# Fitting a minibinder to the helical face of a CopG domain protein

The target, a ribbon-helix-helix protein CopG domain-containing protein from Alphaproteobacteria, posed a problem of mixed chemistry. Its long, mostly helical site set aromatic and aliphatic side chains among charged and polar ones, so a binder had to cover oily surface without stranding groups that need water or a hydrogen-bond partner. All structures and outcomes here came from computational prediction, and none was measured.

Target sequence: MGKPRVNIRISTKLYAQLCEAADKPGVTKTAIVEDALRAWFDPEARSVLEERLLARMDAFDQHQADMEKDLAYTYATLSHFVYYWLTRTEPIPEGERDIAHALGQRRLEYFNEQVSSKMSAAPEPAA

Starting binder, 89 residues: GEEEYRRLERKLDALEAEARALQAQIQALAKQLGEDLDEVLRSGSDEAQFAFLKTAAKLINAQIKSIKTSGKIFKTFMKIAKTIREEQQ

Here is the predicted structure of the unmutated complex.
């Protein structure tokens, strides 16, 4: 059984595009037209893609909600620690601010190194 | 086309895997943070305070990475939606 023939007239623009697309090795005008007709008569393939995208977006929304809860927990817990720390710390004595600042900067550098390292156990620098 | 859609889909898969790994890390650090706070309140030691602050910094860093990954996921969704729209035109 051979393929049936269909005679149609198409716009000059579409014909030029078809010729250009078929000007590649292994590509025929027939293949291009058949692919276009398959896409036209099988709209469910596109619907599946859209359904899949929507399902992934729903999962993403849930992850965003979880992330908001986690951040709120982090903020509340840090605030509790800050309150504890403030109730136990005294202002720097007048005349000691330069020394305290220098020590604080060195200690902050050590802290930042500990946070960024793969859990180095180096002791905190002494005063 | 179909090749662009598959490329974007693979990118989205990788980003979602990264997001899941970050969420697991965040949950573990959040649990540790609560335990560290409890130890600070119990002992008041300098060591406990340092451990708490270190855990807090690591947790915040992981949460920042998670936000950045979410941004990339959103941009990838937009590119996929654009690809689907262009193939329907």
């Amino acid at each position: 059984m051979g393929k049936p023939r269909v005679n149609i007239r198409i716009s000059t623009k579409l014909y030029a595009q078809l010729c250009e697309a078929a000007d590649k090795p292994g590509v025929t005008k027939t293949a291009i037209v058949e692919d276009a007709l398959r896409a036209w008569f099988d709209p469910e393939a596109r619907s599946v893609l859209e359904e899949r995208l929507l399902a992934r977006m729903d999962a993403f929304d849930q992850h965003q909600a979880d992330m908001e809860k986690d951040l709120a927990y982090t903020y509340a817990t840090l605030s509790h620690f800050v309150y504890y720390w403030l109730t136990r710390t005294e202002p720097i004595p007048e005349g000691e601010r330069d020394i305290a600042h220098a020590l604080g900067q060195r200690r902050l550098e050590y802290f930042n190194e500990q946070v960024s390292s793969k859990m180095s156990a180096a002791p905190e620098p002494a005063a | 086309g179909e090749e662009e859609y598959r490329r974007l889909e693979r990118k989205l898969d990788a980003l979602e895997a990264e997001a899941r790994a970050l969420q697991a890390q965040i949950q573990a650090l959040a649990k540790q943070l609560g335990e560290d706070l409890d130890e600070v309140l119990r002992s008041g030691s300098d060591e406990a305070q340092f451990a708490f602050l270190k855990t807090a910094a690591k947790l915040i860093n992981a949460q920042i990475k998670s936000i950045k990954t979410s941004g990339k996921i959103f941009k990838t969704f937009m590119k996929i939606a654009k690809t689907i729209r262009e193939e329907q035109q």

The binder laid two helices along this site. Each variant was compared with its parent, the best design at that point, and mutations always refer to the binder.

## L59Y

With L59Y, the binder was predicted to bind the target far worse. L59, in the binder's second helix, had rested against target T74. The variant could not be placed reliably, so there were no new contacts to interpret. A plausible inference is that a space suited to leucine could not take a longer, rigid phenol ring. The starting design remained the parent.

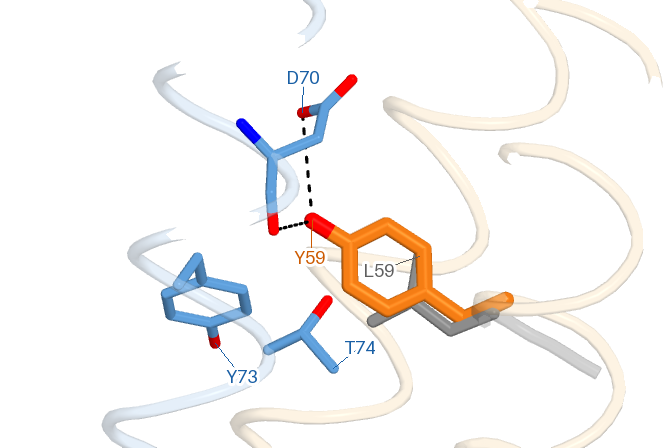
L59Y beside target D70, Y73 and T74, with the old side chain in gray, the new one in orange and target residues in blue. Dashes in these pictures mark polar contacts in a single prediction; the text counts only contacts that most of the models share.

## L12D and L41F

The pair L12D and L41F was expected to weaken the complex severely, and was dropped. In the parent's first helix, L12 lay against target R56 and L41 against target Y84. No trustworthy arrangement emerged for the variant. Aspartate might seem a natural partner for arginine, but binder E9, D13 and E16 already formed salt bridges with R56, so another acid may have crowded like charges while removing nonpolar cover. The bulkier F41 could equally have been responsible.

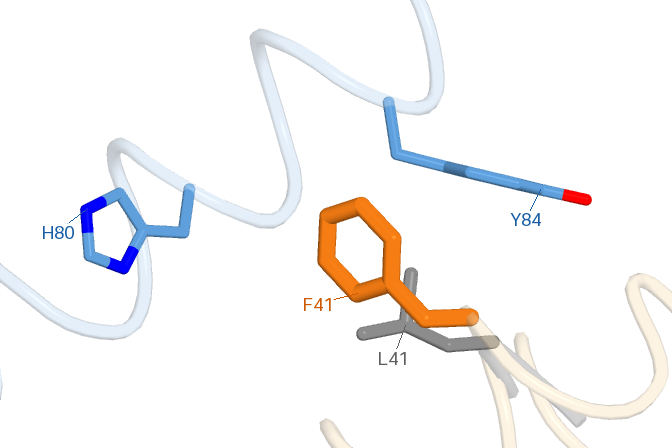
L41F with target H80 and Y84.

## V40L and F77N

When V40L and F77N were modeled, the complex was destabilized, and neither was kept. Binder V40, in the first helix, had touched target F81 and Y84, while F77, in the second, covered target L53, R56, M57 and F60. The variant's placement was too uncertain to read. A small polar amide probably suited that largely oily patch poorly, although its effect could not be separated from that of V40L.

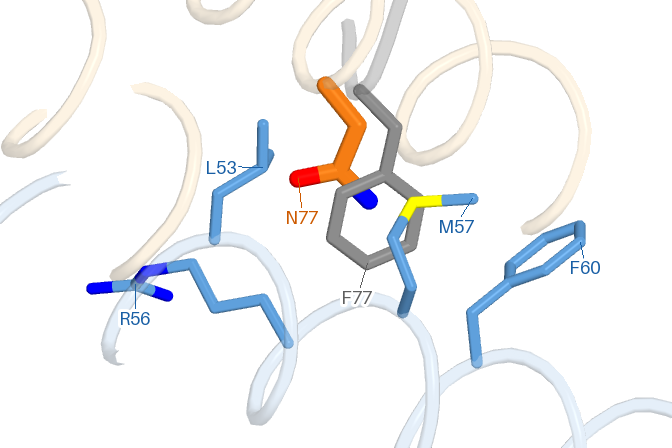
F77N with target L53, R56, M57 and F60.

## K58V and F77L

Given K58V and F77L, both in the second helix, the binder was predicted to bind better. K58 had leaned on target V115, whereas V58 met target K118 and M119. L77 retained target R56, M57 and F60 but let go of L53. Elsewhere, binder K54 reached target K118, binder N61 reached target M119, and binder S70 traded target F60 for M67.

Removing a positive charge near target K118 may have helped, and leucine offered nonpolar cover with less bulk than phenylalanine. Neither mutation could be credited alone, and both passed into the new parent.

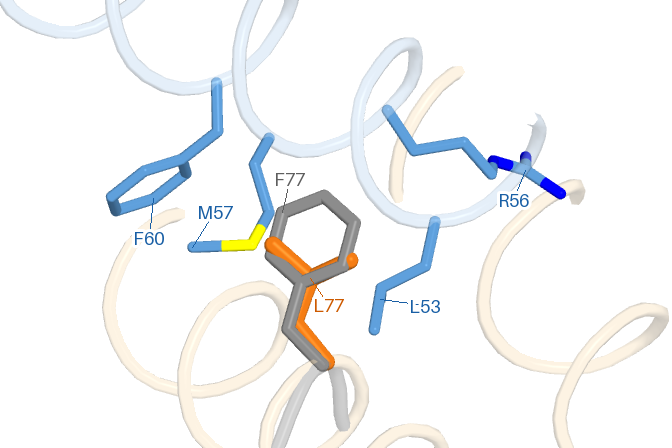
F77L with target L53, R56, M57 and F60, the old binder superimposed on the new pose.

## L53Y and F74Y

Together, L53Y and F74Y were expected to weaken the complex. These second-helix positions kept their partners, target F81 and F111 for residue 53 and target F60 for residue 74. The losses appeared on the first helix, where Q27 and the A30 backbone gave up hydrogen bonds to target D70 and Y73, respectively, and L37 left target T77. Accommodating new hydroxyls against phenylalanine rings may have shifted the binder. The parent was retained.

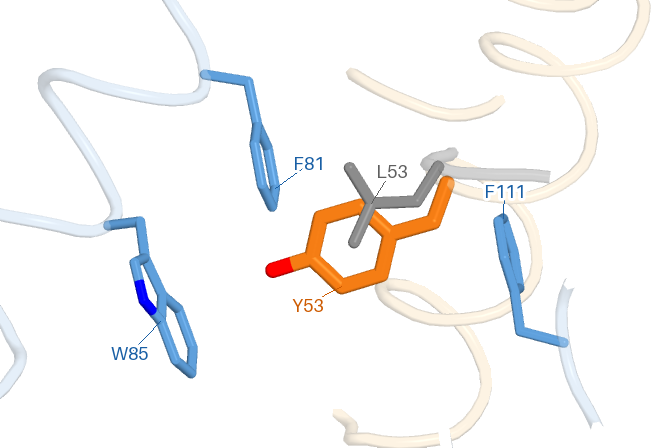
L53Y with target F81, W85 and F111.

## V58A and I73L

Modeling V58A with I73L gave a less stable complex, so both were set aside. On the second helix, A58 still touched target K118 but fell short of M119, while L73 met target F60 as isoleucine had. Binder K54 gained target F111, but binder F50 came away from target Y110, F111 and Q114. Alanine may have been too small to support this part of the interface, though the altered branching at 73 could also have mattered.

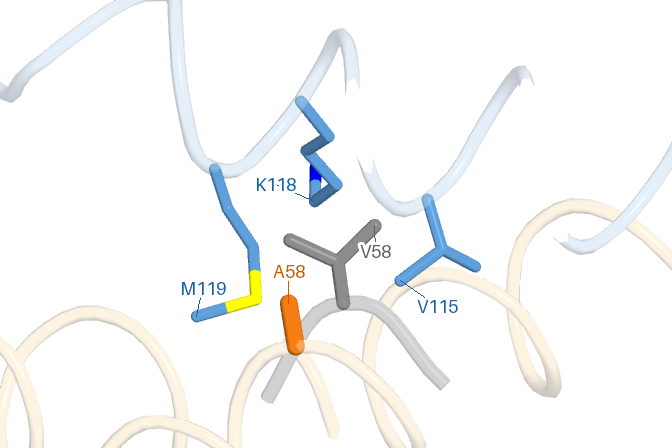
V58A with target V115, K118 and M119.

## A19S and G34M

With A19S and G34M in the first helix, predicted binding was worse. Residue 19 only grazed target H63 either way. G34 had scarcely reached target Y73, and methionine settled against both Y73 and T77. However, binder A30 lost its backbone hydrogen bond to that tyrosine and binder L37 lost the threonine, while binder K54 moved from target K118 toward F111 and Q114. Methionine may simply have displaced its neighbors. Neither mutation was carried forward.

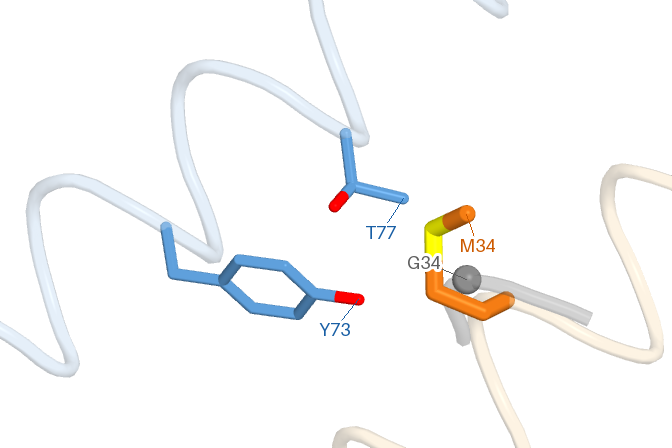
G34M with target Y73 and T77.

## F50M

F50M was expected to leave the strength of the complex about unchanged. The second-helix phenylalanine had spanned target Y110, F111 and Q114, and methionine held only F111. Binder K54 picked up target F111 and a hydrogen bond to Q114, perhaps compensating, while binder Q88 lost its hydrogen bond to target E50. The ring seemed dispensable, but with no clear gain the parent kept it.

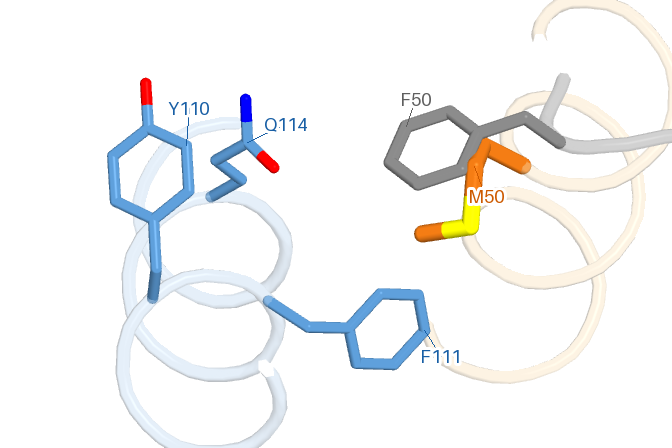
F50M with target Y110, F111 and Q114.

## K54I

When K54I was modeled, the complex was stabilized, and this variant became the parent. The second-helix lysine had lain along target Q114, V115 and K118. Isoleucine contacted target F111, Q114 and K118, and binder V58 took up V115. The gain came despite binder I60 leaving target T74 and binder Q88 losing its hydrogen bond to target E50.

Here the credit belonged to a single mutation. The likely explanation is that isoleucine brought compact hydrocarbon to the target's F111 ring while removing a positive charge beside its K118.

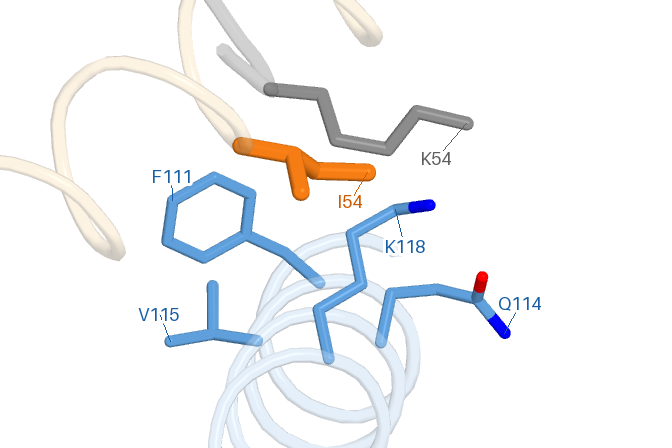
K54I with target F111, Q114, V115 and K118.

## A57V

Carrying A57V, the binder was predicted to bind about equally well. One helical turn from binder I54, both alanine and valine sat against target F111 and V115. There was apparently room for the extra methyl groups, but they found no new partner, and alanine stayed.

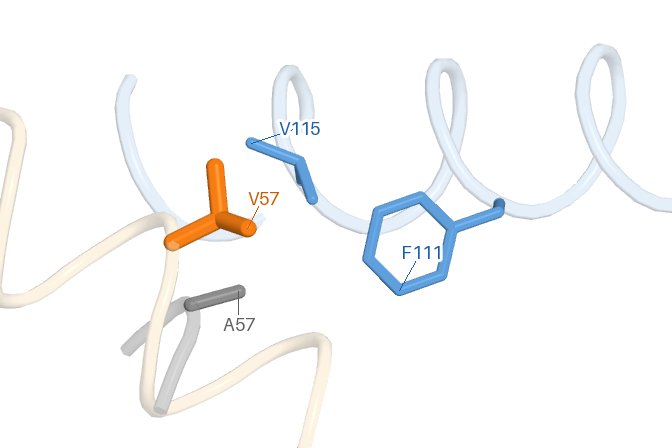
A57V with target F111 and V115.

## A21F and Q49Y

A21F combined with Q49Y was expected to weaken the complex greatly. A21, in the first helix, had no consistent partner, and phenylalanine reached the target loop at P123, E124 and P125. Q49, in the second helix, had lain against target F81 and Y84; tyrosine kept F81 but exchanged Y84 for W85 and R88. These contacts did not explain so large a decline, and they showed that touching more of the target need not help. The pair was discarded.

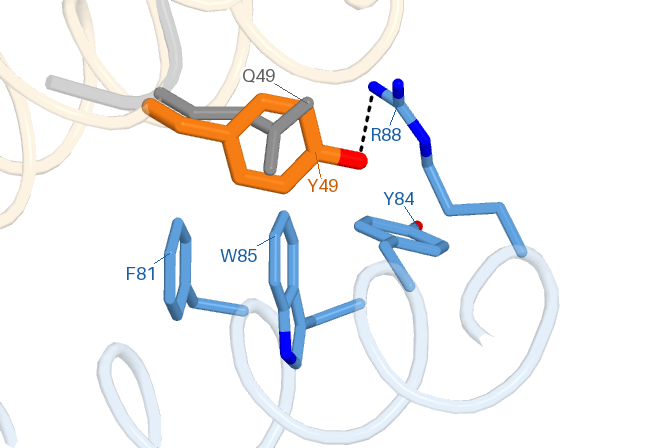
Q49Y with target F81, Y84, W85 and R88.

## L12Q and L37T

When the first-helix mutations L12Q and L37T were modeled, the complex lost stability, and the parent stood. Q12 stayed against target R56 as leucine had. L37 had bridged target T77, H80 and F81, whereas threonine merely brushed T77. Binder L41 also left target Y84 and binder Q27 lost its hydrogen bond to target D70, although binder I60 and Q88 recovered their earlier contacts. The pattern suggested that threonine was too short and polar here, without clearing L12Q.

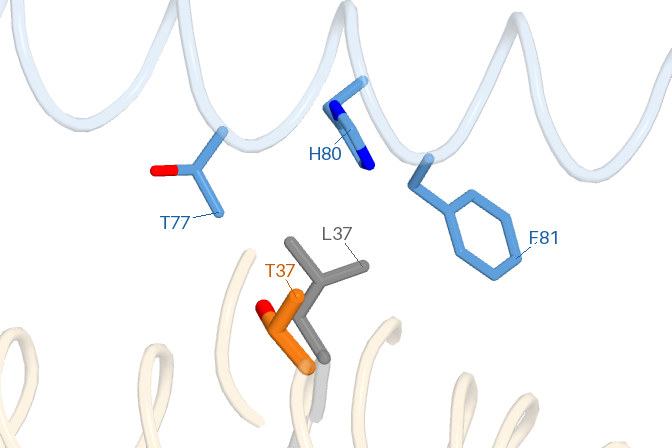
L37T with target T77, H80 and F81.

## L37Y and L77Y

With L37Y and L77Y, one on each helix, the binder was predicted to bind less well. Y37 kept target H80 and F81 and hydrogen-bonded to the H80 backbone, but lost T77. Y77 kept target R56, M57 and F60, adding L53 and a hydrogen bond to the R56 backbone. Binder S70 regained target F60, while binder I84 lost target L53. A hydroxyl must shed water to enter an interface, and the new bonds may not have repaid that cost. Both leucines stayed.

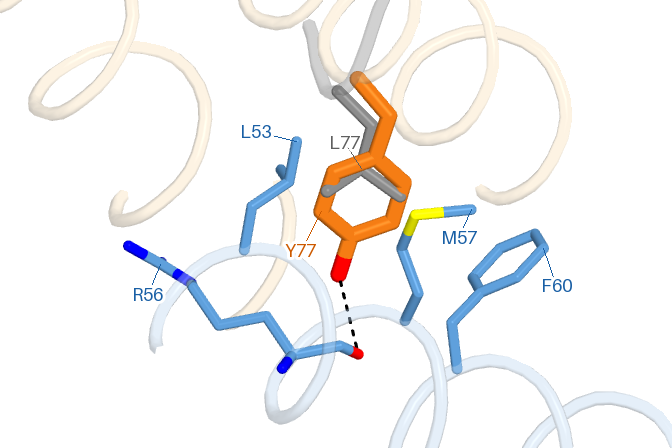
L77Y with target L53, R56, M57 and F60.

## F50M and E87M

F50M paired with E87M was expected to strengthen the complex, and both entered the parent. At one end of the second helix, M50 kept phenylalanine's contacts with target Y110 and F111 and added R107. At the other, E87 had lacked a stable partner, and methionine just skimmed target L49.

F50M alone had been neutral while the binder still carried K54. The gain could therefore have come from E87M, from flexible M50 fitting better beside I54, or from both.

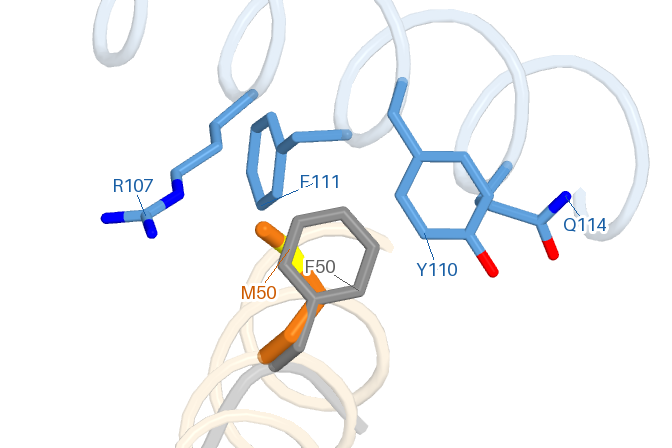
F50M with target R107, Y110, F111 and Q114.

## L37V and Q63R

Modeling L37V with Q63R destabilized the complex sharply, and neither was adopted. V37 preserved leucine's contacts with target T77, H80 and F81. Q63, midway along the second helix, had touched target L71 and hydrogen-bonded to target T74 and the D70 backbone. Arginine abandoned these for target M67 and its backbone. Binder I26 and A30 lost target D70 and Y73, while binder Q23 and G44 gained target H63 and Y84. Disruption of glutamine's central hydrogen bonds seemed the likelier cause, though Q63R was not tested alone.

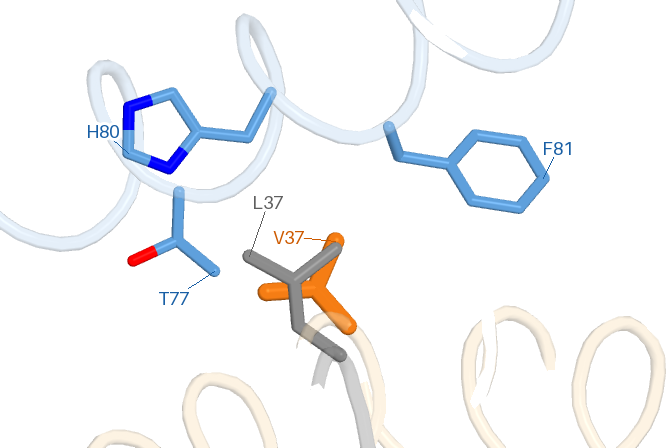
L37V with target T77, H80 and F81.

## I26T

With I26T, predicted binding was about the same. Threonine, like isoleucine, lay against target D70 from the first helix, although binder Q27 lost its hydrogen bond to that aspartate and binder I54 slipped off target V115. A position next to a carboxylate could plausibly tolerate either a polar or a nonpolar branched side chain. The parent kept isoleucine.

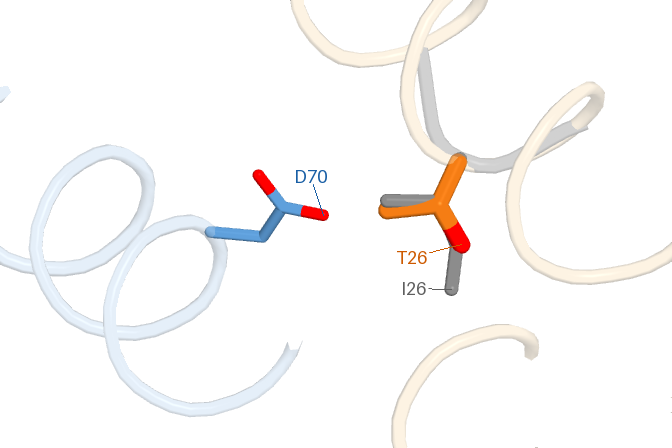
I26T with target D70.

## The design with F50M, K54I, V58, L77 and E87M

The best design combined K58V, F77L, K54I, F50M and E87M. It was predicted to bind far better than the start, with a confidently modeled interface.

Final binder: GEEEYRRLERKLDALEAEARALQAQIQALAKQLGEDLDEVLRSGSDEAQMAFLITAAVLINAQIKSIKTSGKIFKTLMKIAKTIREMQQ

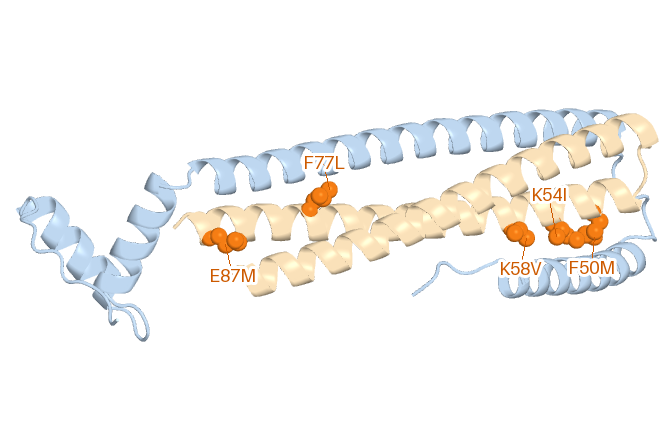
The whole final complex, with the target pale blue, the binder pale orange and side chains that differ from the start as orange spheres.

## What this target wants from a binder

The predictions favored medium-sized nonpolar side chains facing target F111, V115 and K118. Isoleucine at binder position 54 had the clearest support, and valine at 58 fitted the same trend. Position 57 accepted alanine or valine, and 50 accepted phenylalanine or methionine. Toward the other end, the favored design set L77 against target M57 and F60, with its acidic E9, D13 and E16 around target R56. Between these regions, it kept Q63 hydrogen-bonded to target D70 and T74, and L37, V40, F52 and L53 gathered around target F81.

The predictions argued against tyrosine at binder position 59 and lysine at 54. Less certainly, because the mutations came in pairs, they disfavored tyrosine at 37, 49, 53, 74 and 77, arginine at 63, and smaller or more polar replacements at 12, 37, 58 and 77. Overall, they favored snug nonpolar packing that left the central hydrogen bonds intact.